# Fitting a helical minibinder to a Streptomyces integrase

This site on a Streptomyces integrase poses a problem of mixed chemistry. A helix presents greasy side chains alongside charged and polar ones, with strands and loops close by. A binder has to cover nonpolar surface while making up for the water it strips from any polar group.

Target sequence: MPQFMWEVDVPIERAGTGERGVHVFTGLAENGREARQAAQRVWETALLHTMANQDIPTAASCTDWSARGLRAGWVLLWDQATHKDICR

Starting minibinder, 67 residues: MREKIEENFYMIIQAIPILLRLMREAFESGDKGEMKEVARLMKGASNQMRELARLMEEAMEEEEEEQ

Here is the predicted structure of the unmutated complex.
């Protein structure tokens, strides 16, 4: 199945203040459902690696999913996440 | 000080449900590799909770000294 570049936008909220933002994940996926799942997997891996005092895996290329740029103290609102195909 | 406590707390609160899911999946599958990985993550989580508790105690002591 062919893959396309996708963007997954996840609203974020600063704990304690309610300040709002958006964290953006990008990468290759076959469809939007797979893109959201891929983004969530790299996020989960980053949290668990941080809990285990391990390095967060770095993306090998710009087409790979990564959790780069996650900020401590912010909560990701996955139930409000959106996705779009960047190459179309 | 308070900022560090909040950052650690919200990291932990987001990670705990993920860890619990992985724990359940590992025990249901019976896979030794999965169980070893979950055990490693459980140790990491325990260390982070201990650190959060230390920071909370330190912050309370600082407040008492300022009174």
């Amino acid at each position: 199945m062919p893959q396309f570049m996708w963007e997954v936008d996840v609203p974020i909220e600063r704990a304690g203040t309610g300040e709002r933002g958006v964290h953006v994940f990008t990468g290759l996926a076959e469809n939007g459902r797979e893109a959201r799942q891929a983004a969530q997997r790299v996020w989960e891996t980053a949290l668990l690696h941080t809990m285990a005092n391990q390095d967060i895996p770095t993306a090998a290329s710009c087409t790979d999913w990564s959790a780069r740029g996650l900020r401590a103290g912010w909560v990701l609102l996955w139930d409000q996440a959106t996705h779009k195909d960047i190459c179309r | 000080m308070r900022e560090k406590i909040e950052e650690n707390f919200y990291m932990i609160i987001q990670a705990i449900p993920i860890l619990l899911r992985l724990m359940r999946e590992a025990f249901e599958s019976g896979d030794k590799g999965e169980m070893k990985e979950v055990a490693r993550l459980m140790k990491g989580a325990s260390n982070q909770m201990r650190e959060l508790a230390r920071l909370m105690e330190e912050a309370m002591e600082e407040e008492e000294e300022e009174q």

Every structure and binding verdict here is computed, not measured. Each variant is built on the best design so far, called the parent, and compared with it. All swaps are in the binder.

## 1. E7M+I12A+A15T

When you put E7M+I12A+A15T into the binder, predicted affinity falls. These helix 1 swaps remove a charge, shorten a hydrophobic side chain and add a β-branched residue, which helices tend to dislike. Neither design can be placed reliably on the target, so contacts cannot explain the drop. The starting design remains the parent.

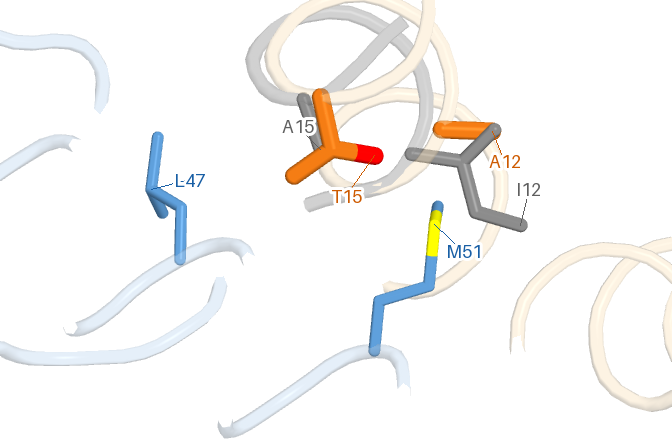
A15T and I12A near target Leu47 and Met51, with old side chains gray, new ones orange and target residues blue. Dashes in these pictures mark polar contacts in a single prediction; the text counts only contacts that most of the models share.

## 2. L41W

Per the model, L41W leaves affinity about where it was. The new indole on helix 2 lies against target Leu48, His49 and Ala52, whereas the parent has no dependable placement to compare. Those contacts bring no clear advantage, and the binder keeps Leu41.

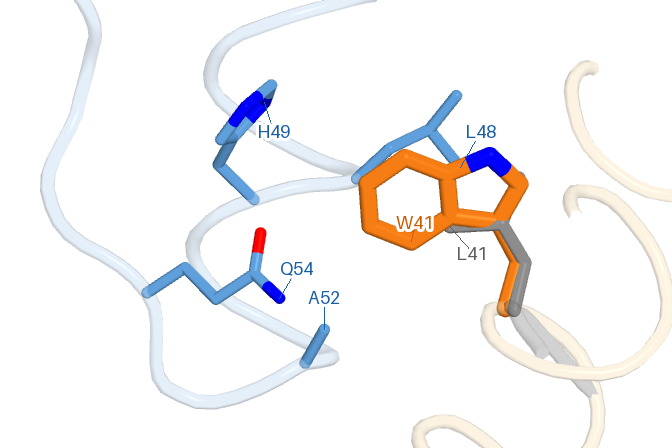
L41W beside target Leu48, His49, Ala52 and Gln54.

## 3. E6L+M11L+G44A

Predicted binding after E6L+M11L+G44A is greatly improved, and the binder now settles into a defined position. On helix 1, Leu11 meets target Thr50 and Met51, while Leu6 grazes the target loop at Ala15 and Gly16. On helix 2, Ala44 sits against target Met51 and Ala52.

Both helices thus offer nonpolar surface to the same methionine, and alanine should also steady a helix better than glycine. No swap is tested alone, so the credit goes to the set. This becomes the parent.

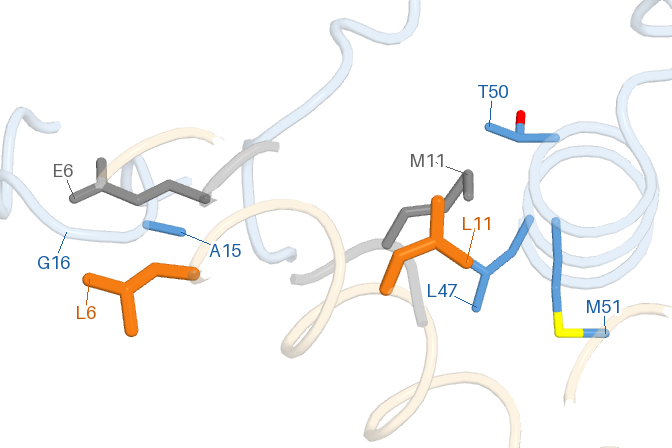
M11L and E6L with target Ala15, Gly16, Leu47, Thr50 and Met51.

## 4. I18V+A45L+M49K

Relative to the parent, I18V+A45L+M49K gives a far poorer predicted binder. Ile18 on helix 1 touches target Trp43, Glu44 and Leu48, but the shorter valine misses the tryptophan. Binder Gln14 also loses target Val75. On helix 2, position 45 keeps its contact with target Met51, and position 49 has no lasting target contact either way. Thinner packing could be responsible, as could the lysine's effect on the binder's own fold. The parent stays.

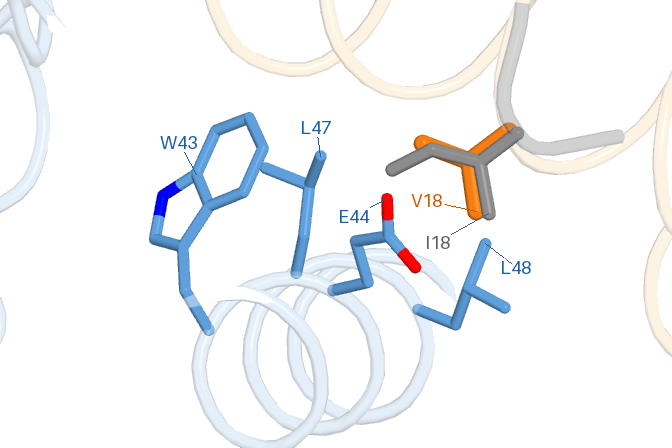
I18V with target Trp43, Glu44, Leu47 and Leu48.

## 5. E7N+A44W

Put E7N+A44W into the binder and predicted affinity falls sharply, leaving no trustworthy placement. In the parent, Glu7 forms a salt bridge with target Arg14 and touches target Gly73, while Ala44 fits against target Met51 and Ala52. Asparagine lacks the charge, and tryptophan plausibly needs more room than the alanine leaves. Both swaps are dropped.

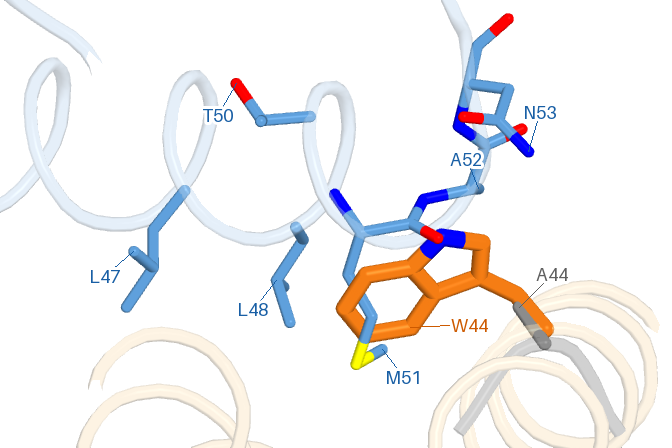
A44W laid onto the parent's pose, with target Leu47, Leu48, Thr50, Met51, Ala52 and Asn53.

## 6. A44M+A45V+Q48E

Per the model, A44M+A45V+Q48E lowers affinity greatly, and the binding position again becomes uncertain. All these helix 2 residues meet target Met51 in the parent, the alanines by packing and Gln48 by a hydrogen bond to its backbone. Larger side chains may crowd it, and a charged glutamate cannot donate a hydrogen bond as glutamine can. The parent is unchanged.

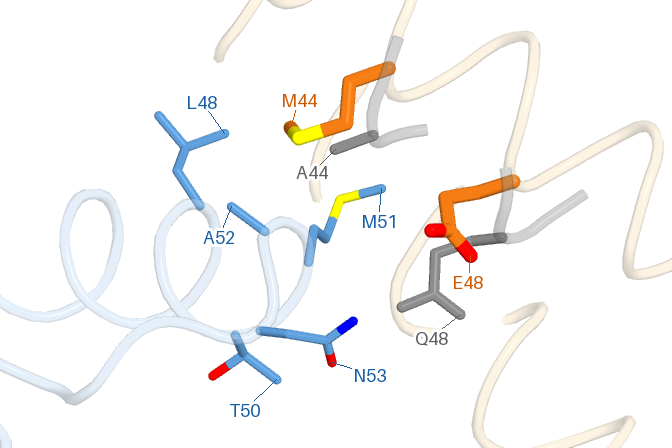
A44M and Q48E with target Leu48, Thr50, Met51, Ala52 and Asn53.

## 7. A45L

Computed binding after A45L is essentially unchanged. Leucine touches target Met51 as alanine does. Elsewhere, binder Glu3 gains a salt bridge to target Arg14, and binder Leu19 loses target Leu48. Position 45 evidently has spare room, which suggests that the drop in variant 4 comes from the other swaps or the combination. Ala45 stays.

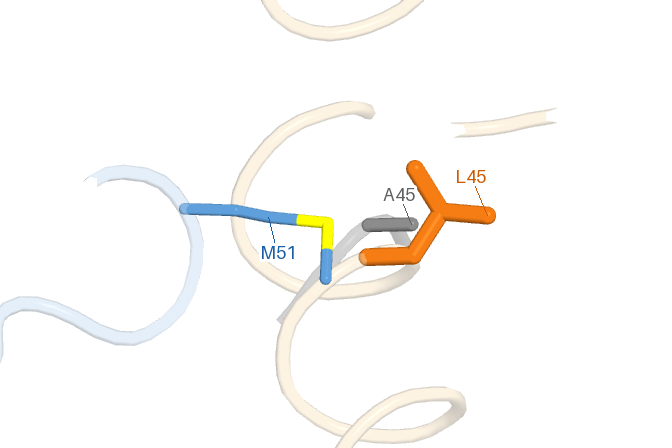
A45L next to target Met51.

## 8. E7F+Q14Y+R40N

Compared with the parent, E7F+Q14Y+R40N makes a much poorer predicted binder, with no reliable docking. The swaps remove Glu7's salt bridge to target Arg14, put a bulky ring where Gln14 lies against target Trp43 and Val75, and replace Arg40, which hydrogen-bonds to target Gln54, with a shorter residue. Any of these could matter, and none is kept.

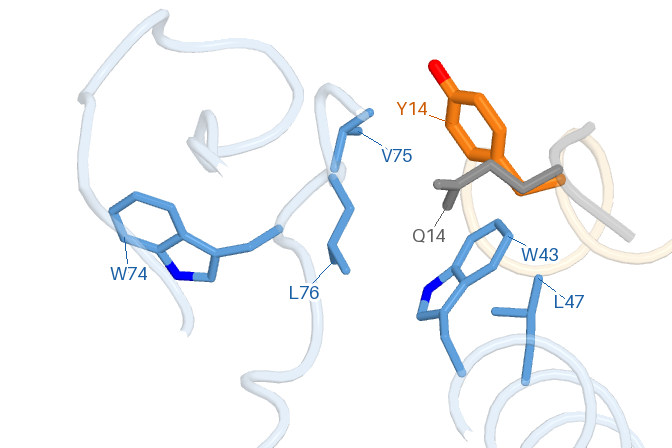
Q14Y with target Trp43, Leu47, Trp74, Val75 and Leu76.

## 9. Y10A

When you put Y10A into the binder, predicted affinity rises. Tyr10 on helix 1 rests on target Ala15 and Val75, whereas alanine only brushes those residues and Gly73. Meanwhile binder Gln14, one turn along, gains a hydrogen bond to the backbone of target Trp74.

A reasonable reading is that the ring holds the helix away from the target strand, and trimming it lets the glutamine reach. Y10A joins the parent.

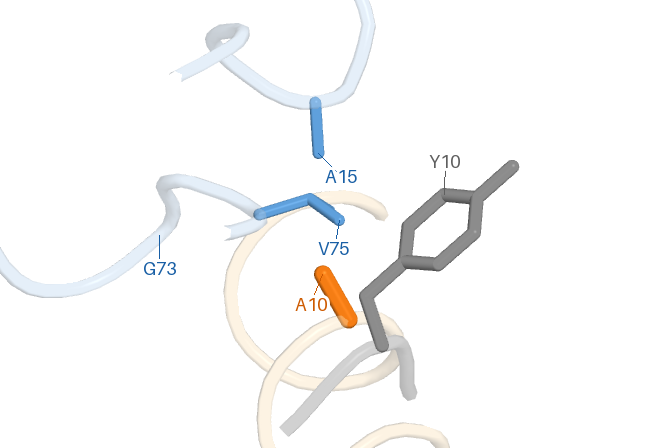
Y10A with target Ala15, Gly73 and Val75.

## 10. E7A+Q48K

Per the model, E7A+Q48K boosts affinity. Position 7 gives up target Arg14 and Gly73 and now sits against target Ala72. Lys48 trades glutamine's hydrogen bond to the target Met51 backbone for one to target Asn53, and also lies along the methionine. That suits lysine, with its greasy stem and polar tip.

Binder Phe9, Ala10 and Ile13 now pack against target Ala15, Gly73 and Val75 respectively, although binder Ala15 loses target Met51. Closer seating of helix 1 may outweigh the lost salt bridge, but the swaps cannot be credited separately. Both carry forward.

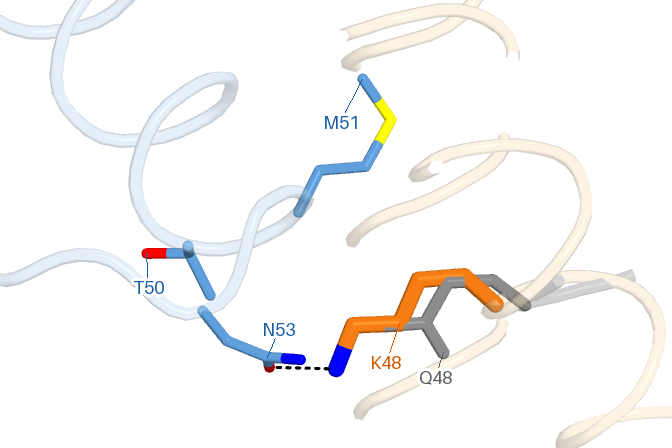
Q48K with target Thr50, Met51 and Asn53.

## 11. L22K+L41Y

Predicted binding after L22K+L41Y is reduced. Lys22 on helix 1 leans on target Leu48, which Leu22 only skims. Tyr41 keeps the leucine's contacts with target Leu48 and Met51, adding target Ala52 and a hydrogen bond to target Gln54.

Binder Glu3, Leu6 and Gln14 gain contacts too, but binder Ala7, Phe9 and Ile13 lose theirs. The local gains may come at the price of shifting helix 1. The parent stays.

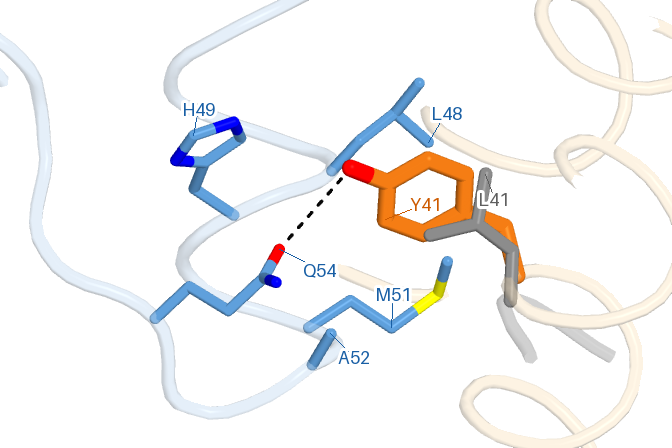
L41Y with target Leu48, His49, Met51, Ala52 and Gln54.

## 12. I18V+L41Y

Relative to the parent, I18V+L41Y gives a poorer predicted binder. Val18 misses target Trp43, and Tyr41 again adds target Ala52, this time without the hydrogen bond. Despite gains elsewhere, binder Phe9 and Ile13 lose target Ala15 and Val75. Tyrosine features in both this setback and the previous one, though never alone, so it is only a suspect. Neither swap is kept.

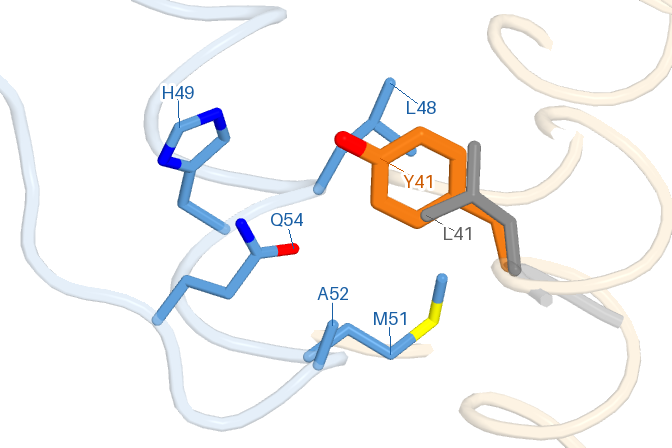
L41Y in this variant, beside target Leu48, His49, Met51, Ala52 and Gln54.

## 13. I18V+G33E

Put I18V+G33E into the binder and computed affinity falls. Valine again falls short of target Trp43, while position 33 on helix 2 makes no consistent target contact before or after. Binder Ala7, Phe9 and Ala10 lose contacts as binder Glu3, Gln14 and Ala15 gain them. Replacing the glycine might alter how the helices sit together, but that is a guess. The parent stands.

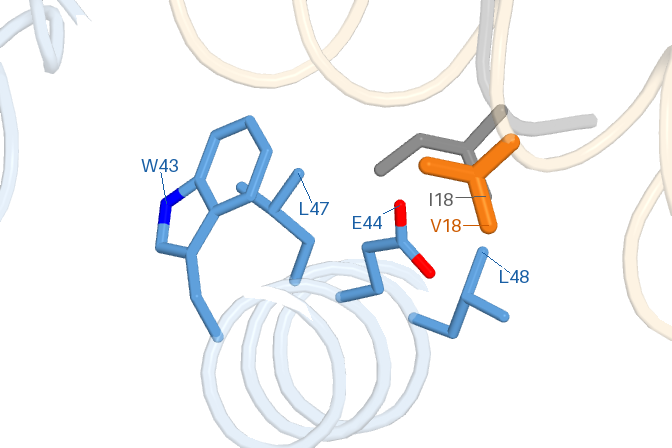
I18V beside target Trp43, Glu44, Leu47 and Leu48.

## 14. I16A+I18V+M35L

Per the model, I16A+I18V+M35L does not appreciably alter affinity. Positions 16 on helix 1 and 35 on helix 2 stay off the interface. Val18 loses target Trp43 and binder Ile13 loses target Val75, while binder Gln14 picks up target Leu47.

So valine is either tolerable in itself or offset by the other swaps. Binder Ala7, Phe9 and Ala10 keep their contacts here, which may help. With nothing gained, the parent stays.

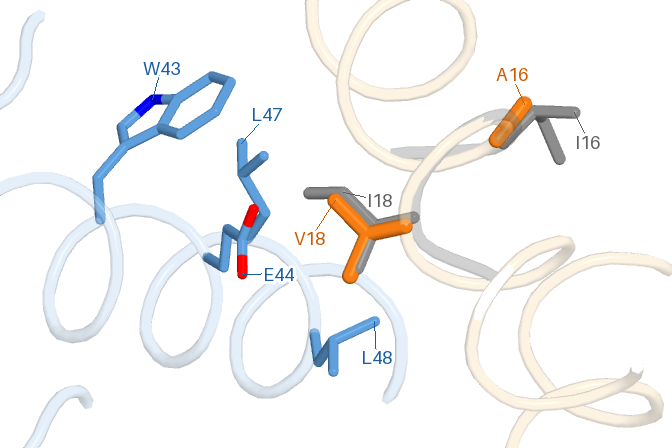
I18V and I16A with target Trp43, Glu44, Leu47 and Leu48.

## 15. P17R+I18V

Predicted binding after P17R+I18V is greatly reduced. Neither proline nor arginine at 17 holds a target contact, and Val18's loss of target Trp43 also occurs in variant 14, so direct contacts do not explain a drop this large. Binder Leu6, Ala7 and Phe9 lose packing on the target loops, despite gains elsewhere. Proline often bends a helix, and removing it may redirect that end of helix 1. The variant is set aside.

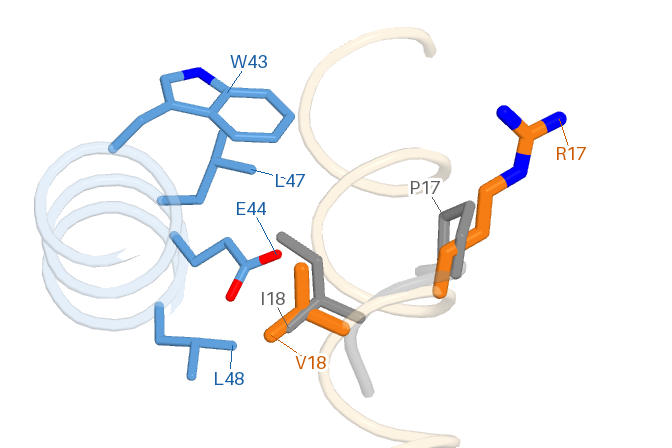
I18V and P17R with target Trp43, Glu44, Leu47 and Leu48.

## 16. Q14L+I18Y

Against the parent, Q14L+I18Y makes a far poorer predicted binder that cannot be placed with confidence. The parent's Gln14 touches target Trp43 and Val75 and hydrogen-bonds to the backbone of target Trp74 and Leu76. A leucine side chain cannot make those bonds, and tyrosine may overfill Ile18's spot against target Trp43, Glu44 and Leu48. Either could do the damage, and both are discarded.

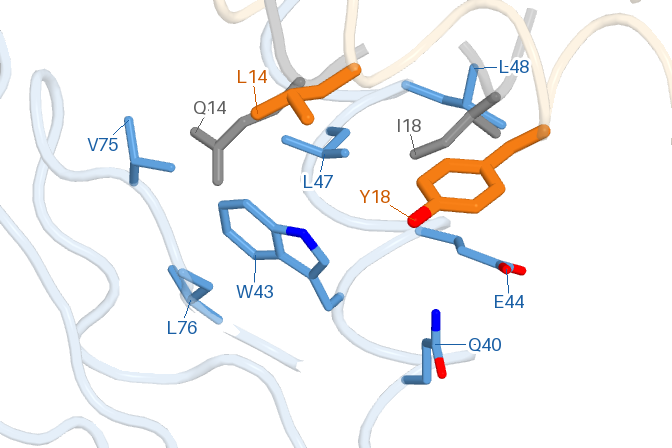
I18Y and Q14L with target Gln40, Trp43, Glu44, Leu47, Leu48, Val75 and Leu76.

## What this target wants from a binder

The best design is variant 10, carrying E6L+E7A+Y10A+M11L+G44A+Q48K, and it is predicted to bind far better than the start.

Final sequence: MREKILANFALIIQAIPILLRLMREAFESGDKGEMKEVARLMKAASNKMRELARLMEEAMEEEEEEQ

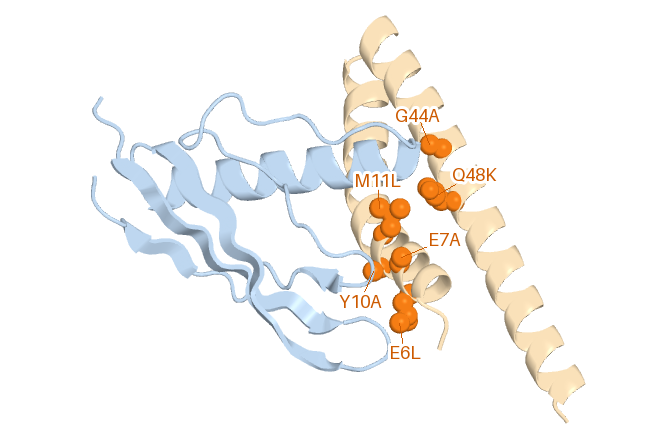
The final complex, target pale blue and binder pale orange, with side chains that differ from the start as orange spheres.

The predictions favor compact nonpolar side chains over the target helix. Binder Leu11 covers target Leu47 and Thr50, binder Ile18 spans target Trp43, Glu44 and Leu48, and binder Leu41, Ala44 and Ala45 gather around target Met51. Long basic residues complete this patch: binder Arg21 forms a salt bridge with target Glu44, while binder Arg40 and Lys48 hydrogen-bond to target Gln54 and Asn53.

Along the target strand and loops, they favor alanines at binder positions 7 and 10, flanked by hydrophobic Leu6, Phe9 and Ile13, with Gln14 offering an amide to the backbone of target Trp74 and Leu76.

They disfavor the combinations that put bulk at binder position 44, replace Gln14 or Pro17, or bring tyrosine to 18 or 41, although none of those swaps is tested alone. Leucine is tolerated at 45, and isoleucine looks safer than valine at 18. Overall, the predictions favor side chains that let both helices sit close, so check what each new contact costs elsewhere.